The target is the Xylose isomerase-like TIM barrel domain-containing protein from the FCB group.

Target sequence: MDGALLDHNGLSSPSSHISLAPDQWRAALDAAAVVGHRYVVLAWIPAEERHTLDDYKRWAERLNHAGTEAKAAGLQFAYHNHDFEFTPVEGKLPYDILLAETDPKLVQLEMDLYWITKGGQDPLAYFARWPGRFPMVHVKDSMGPPDNKMADVGAGKIDWKRIFAKEQQAGIKHFFVEHDQPADAFASIRASCEYLKRLEF

Starting minibinder: KRLRNILFRGTIEAVNRDGKIRLRAEVLASDPEELLEAVKEIRKAFAEFKDDDDVEELMKRLKEILKKHGFSPGDYSISLESLR

The two are predicted to dock like this:
């Protein structure tokens, strides 16, 4: 199909967030493939399964396995962070373990730029260390510490120009602006859209 | 250089009129105005839903709203959850 704008390569729905529960996982892969998604994303590790460094290493193995199954279904598996991956466990950051112990061909990252900022880490350090690992980012802004209140994109403290200048290094293919809330978020989405349309970097 | 490939994600969470069913929907759009209009229409339709109404008919109605606004099945997910 040759649309005038944007029919290229999964703009219709490039990703879905899914569960790795065995009875749900296979069905989620089949559903994502039927609707033409390109990515399947795990966005949560249960708190009871992430107490130790070894827990995160076992999860990296599970992510690699999920990636193998997704690839067999014609999909790219990715992991989406929150802030807990940036809380040290036994002196190491879990996000570093997940990156180091997953195969880039099987597991890629959907980096949430709000959550990594709340987690006190600089996304550019990860882009430089792990180039090409971040095909998707969530774009949500923050007023910063202490409360880390979410803000319209462009109205907070995250330096979007600095981050987006590294788009190619990071391997970013898709930018997701997220809207969680009802009527007052309409102005938020419009303001975010206007800011992003004008941003040059 | 300017940003490309921007998608807007609308998330709808609502509880029906009788308080027994929760709607959770995610919609991806390249056009924020169509996303916002779709979300508004979906919230309105769900706000009037009663627990004894036909859930399959509601799901059909929600999908028709999304289709009206140019969304294909690959652009969204809808789930309903029973509350006790």

All structures here are modeled, so every effect on binding is a prediction rather than a measurement.

L3D is predicted to diminish binding. The binder's Leu3, in a loop, nestles against the target's Phe164, Phe175 and Phe201, whereas the Asp3 mutant cannot be placed reliably. Burying a charge among aromatic rings is probably costly. The starting design remains the baseline.

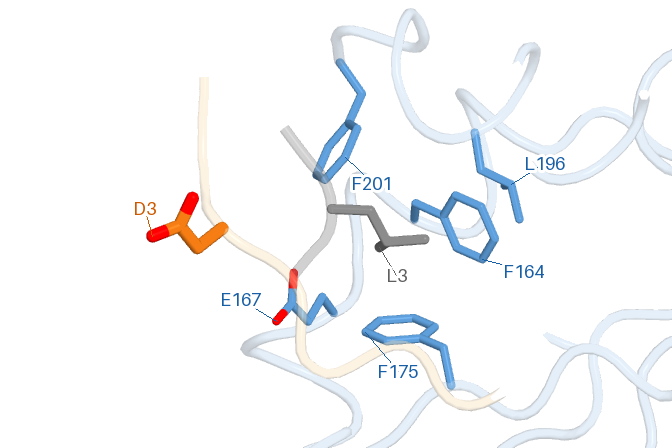
L3D laid onto the baseline's pose near target Phe164, Phe175 and Phe201, with the old side chain gray, the new one orange and target residues blue. Only one of the repeated predictions is pictured each time, with dashes for its possible hydrogen bonds; some don't hold up in repeat predictions, and the text doesn't count them.

N5D leaves predicted binding about the same and is not kept. Asn5, in the same binder loop, makes a backbone hydrogen bond with the target's Phe175. Asp5 only grazes that residue and the target's Lys173 as the binder repositions, so this bond seems dispensable.

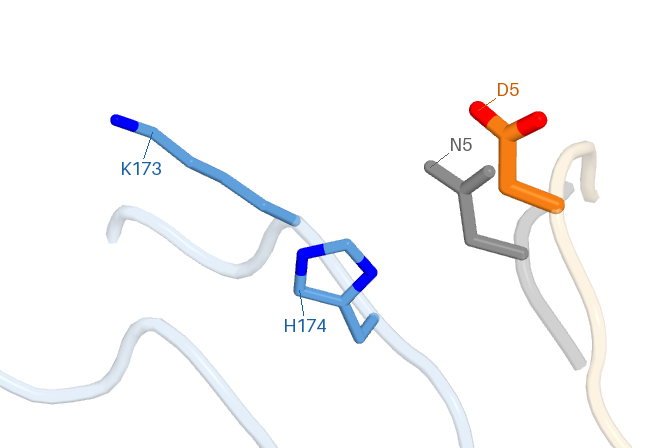
N5D beside target Lys173 and His174.

With L7F, the binder is about as likely to bind, by the model, and the baseline stands. Leucine and phenylalanine in this first-strand position both touch the target's Pro14 and Phe176 and form backbone hydrogen bonds with its Phe175 and Val177. The binder moves, bringing its Val39 against target Phe186, to no net benefit.

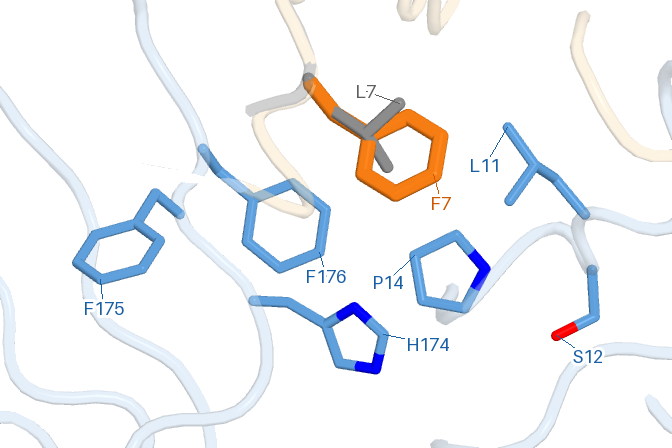
L7F with target Pro14, Phe175 and Phe176.

R9F also has little predicted effect and is set aside. Arg9, further along the binder strand, hydrogen-bonds to the target's His138 and lies against its Glu178. In an altered pose, Phe9 rests on both and keeps the backbone bond to target Val177, apparently an even trade of a polar bond for packing.

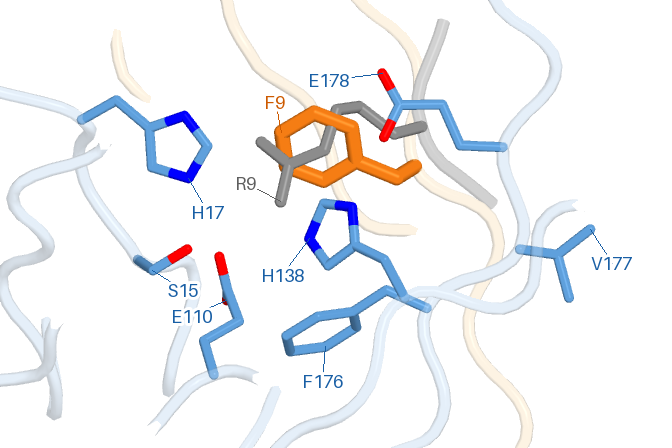
R9F among target His138, Val177 and Glu178.

D75W neither boosts nor diminishes predicted binding, so Asp75 stays. This binder loop residue skims the target's Leu11, Ser12 and Ser13. Tryptophan sits more firmly on the two serines as the binder resettles, but such small polar residues may offer a large ring little to bury.

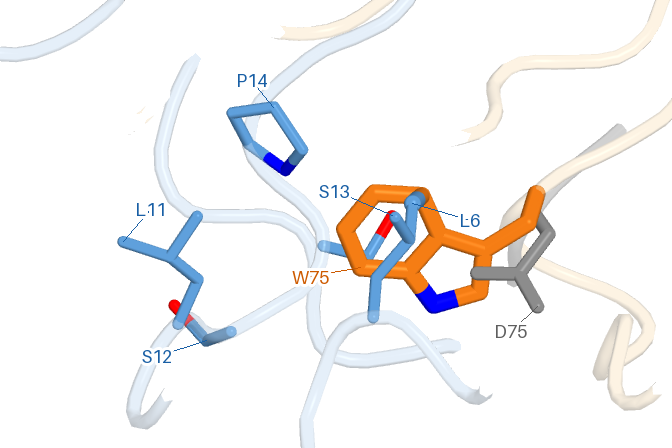
D75W next to target Leu11, Ser12 and Ser13.

R43F makes the design less likely to bind, by the model, and is dropped. Arg43, in the binder's first helix, has no consistent target contact, yet the mutant yields no trustworthy pose. The contacts do not explain the loss.

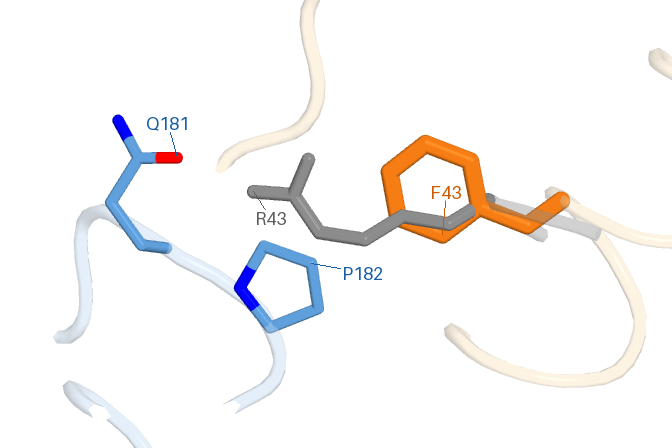
R43F with target Gln181 and Pro182.

L3N is predicted to diminish binding, and the baseline keeps Leu3. Asparagine leaves the binder's placement uncertain, where leucine sits against the target's Phe164, Phe175 and Phe201. Since asparagine is neutral, polarity alone seems enough to spoil the fit.

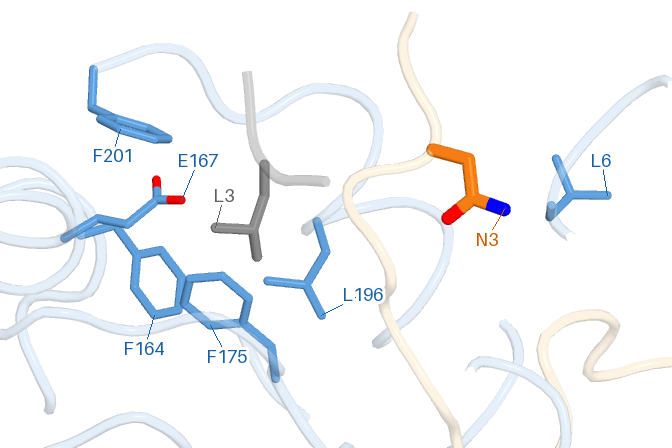
L3N laid onto the baseline's pose near target Phe164, Phe175 and Phe201.

For K1Q, predicted binding is essentially unchanged, and the mutation is not adopted. In a shifted pose, the binder's N-terminal residue loses its salt bridge to the target's Glu167 but retains both its backbone hydrogen bond and its packing with target Phe201. The salt bridge appears to contribute little.

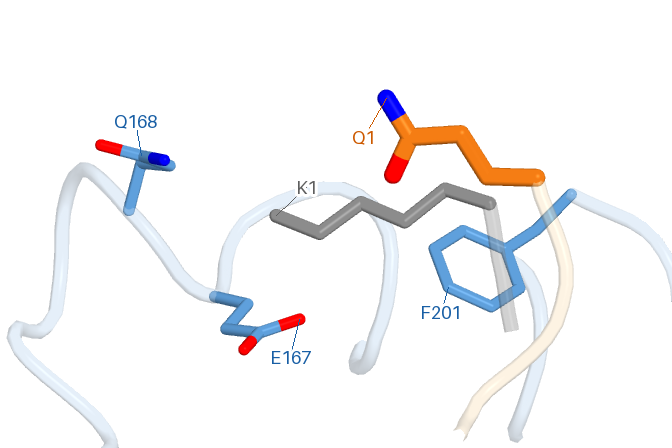
K1Q near target Glu167 and Phe201.

L36I is predicted to boost binding and becomes the baseline. Leu36, in the binder's first helix, contacts the target's Phe186 and Ile189, while Ile36 contacts Phe186 and Arg190. The binder reseats, its Val39 reaching target Phe186 and its Lys1 losing the salt bridge to Glu167. Branching closer to the backbone may let the two helices fit together better.

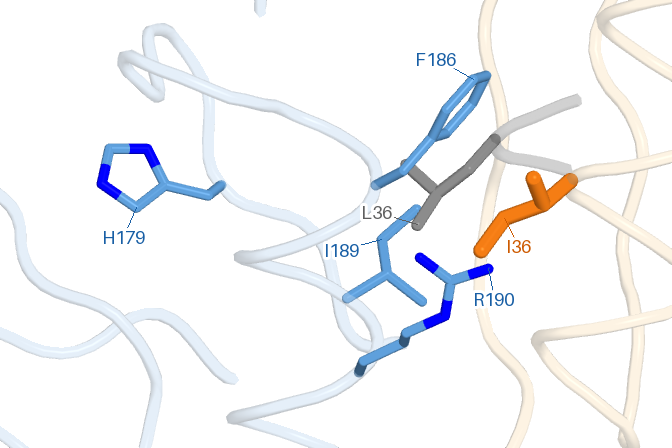
L36I against target Phe186, Ile189 and Arg190.

L3F is predicted to diminish binding sharply and is discarded. The binder's Phe3 keeps leucine's contacts with the target's Phe164, Phe175 and Phe201 and adds Leu196, so the contacts alone do not account for the drop. The binder does move, perhaps because the ring is too bulky. Together with the polar mutants, this suggests that the site needs both leucine's shape and its hydrophobicity.

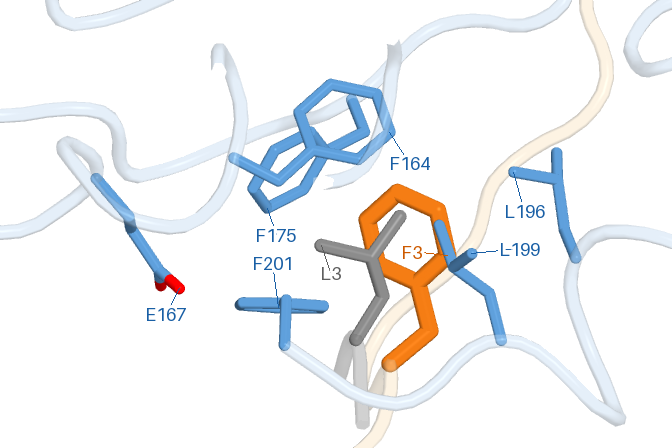
L3F among target Phe164, Phe175, Leu196 and Phe201.

R2H is about as likely to bind as the baseline, by the model, and is not carried forward. The binder's loop residue Arg2 hydrogen-bonds to the backbone of target Lys197 and forms a salt bridge with Glu200. His2 simply leans on the target's Arg198 and Glu200. The pose changes and binder Lys1 regains its salt bridge to Glu167, possibly offsetting the losses.

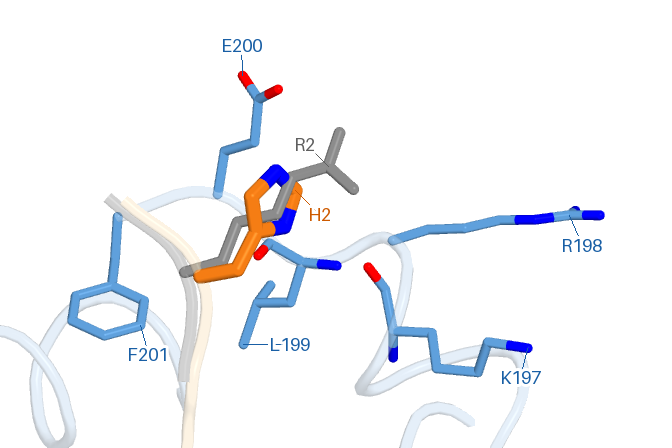
R2H alongside target Lys197, Arg198 and Glu200.

E81I makes no appreciable difference to predicted binding, and Glu81 is retained. Neither side chain at this position in the binder's third strand engages the target consistently. The salt bridge from binder Lys1 to target Glu167 reappears, without evident gain.

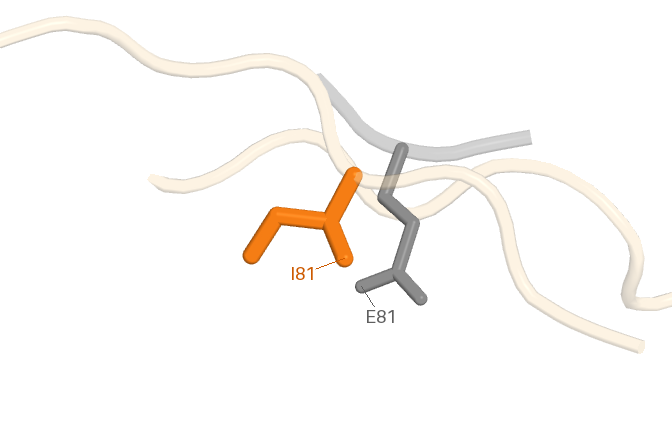
E81I with the old binder laid onto the new pose and no target residue close enough to draw.

R43Y is predicted to diminish binding, leaving the baseline in place. The binder's Arg43 now brushes the target's Phe186, while tyrosine finds no lasting partner. So faint a contact hardly explains the result.

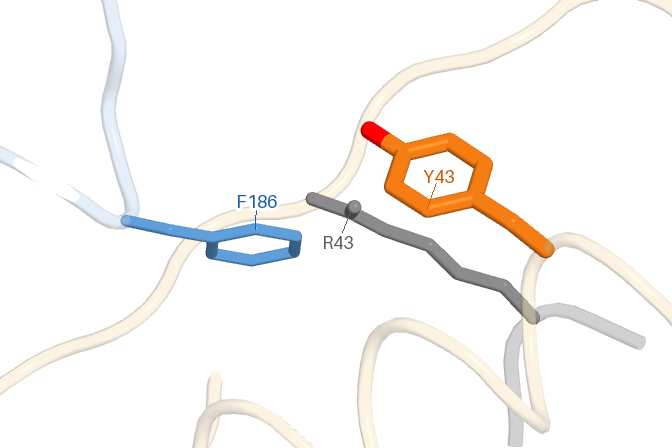
R43Y near target Phe186.

R9I makes the design more likely to bind, by the model, and joins L36I in the baseline. Like arginine, the binder's Ile9 bonds through its backbone to target Val177 and touches Glu178, but it also reaches Phe176. Elsewhere, binder Pro73 meets target Val35 and the Lys1 salt bridge returns, although binder Glu26 comes near the like-charged target Glu178. Phenylalanine brought no gain here on the starting design, so isoleucine's compact, strand-favoring shape may matter more than hydrophobicity alone.

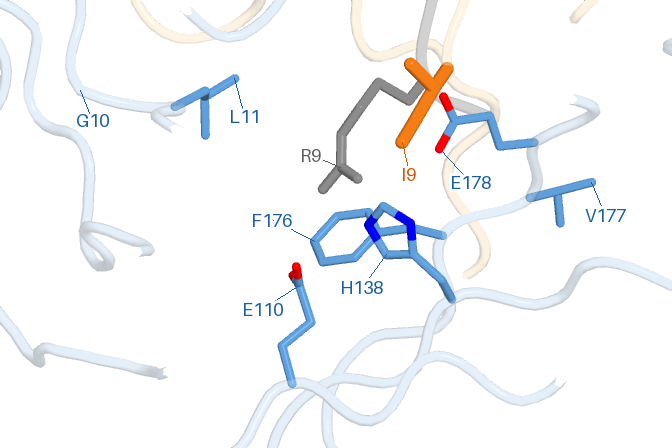
R9I with target Phe176, Val177 and Glu178.

L7Y leaves predicted binding roughly level and is passed over. The binder's Tyr7 preserves the backbone bonds and the contact with target Phe176, adding Leu11 and His174. As the binder shifts, however, its Pro32 leaves target Ile189, its Pro73 leaves Val35, and its Lys40 approaches the positively charged Arg190. Gains and losses plausibly cancel.

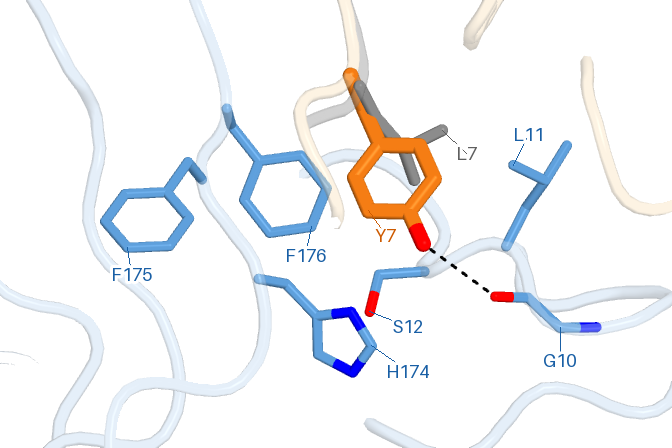
L7Y near target Leu11, His174 and Phe176.

With R43L, the design is less likely to bind, by the model, so Arg43 stays. Leucine loses arginine's light touch on the target's Phe186, and the displaced binder's Pro32 parts from target Ile189. Every replacement tried here removes a charge and adds hydrophobic surface, hinting that arginine helps in a way the contacts do not reveal.

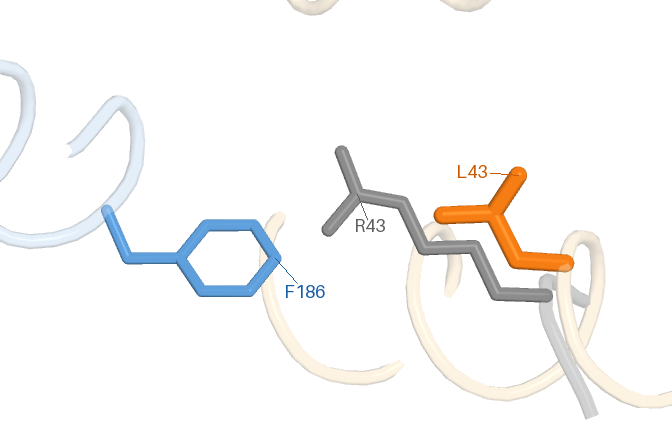
R43L near target Phe186.

G10L is predicted to boost binding and enters the baseline. Gly10, in the binder's first strand, has no side chain and no stable target contact. With an adjustment of the pose, Leu10 reaches the target's Ala185, Phe186 and Ile189, probably filling an empty hydrophobic space beside that helix.

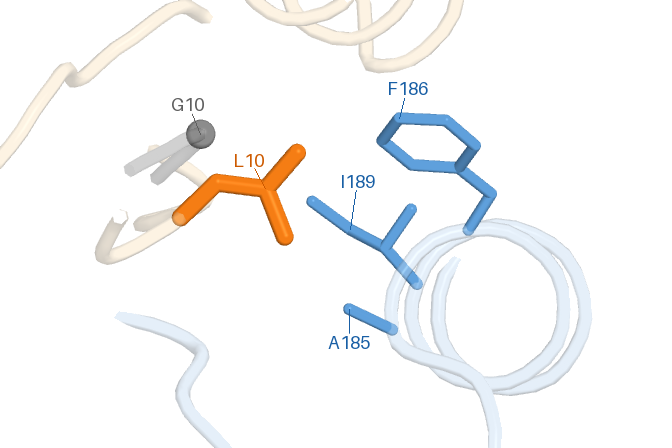
G10L against target Ala185, Phe186 and Ile189.

The best design overall carries R9I, G10L and L36I. By the model, it is far more likely to bind than the starting design, and its interface is predicted with confidence.

Final minibinder: KRLRNILFILTIEAVNRDGKIRLRAEVLASDPEELIEAVKEIRKAFAEFKDDDDVEELMKRLKEILKKHGFSPGDYSISLESLR

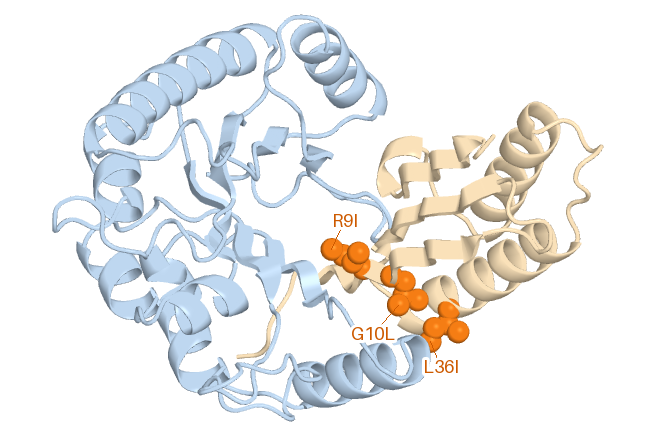
The final complex, with the target pale blue, the binder pale orange and the side chains that differ from the start as orange spheres.

The predictions favor a binder that pairs backbone to backbone with the target strand at Phe175 and Val177, through binder positions 5, 7 and 9, and covers the hydrophobic surface on either side. Position 3 does best with leucine against the target's Phe164, Phe175 and Phe201. Position 9 favors isoleucine beside target Phe176, while position 7 tolerates leucine or an aromatic ring.

On the target helix bearing Phe186 and Ile189, the models prefer branched aliphatic side chains at binder positions 10 and 36. The binder's Phe8, Pro32, Val39, Lys40 and Arg43 complete that surface, and its Glu33 pairs with target Arg190, though of these only Arg43 is tested.

The changes to avoid, according to the predictions, are polar or bulky aromatic residues at position 3 and hydrophobic replacements for Arg43. The mutations tried at binder positions 1, 2, 5, 75 and 81 offer no predicted advantage.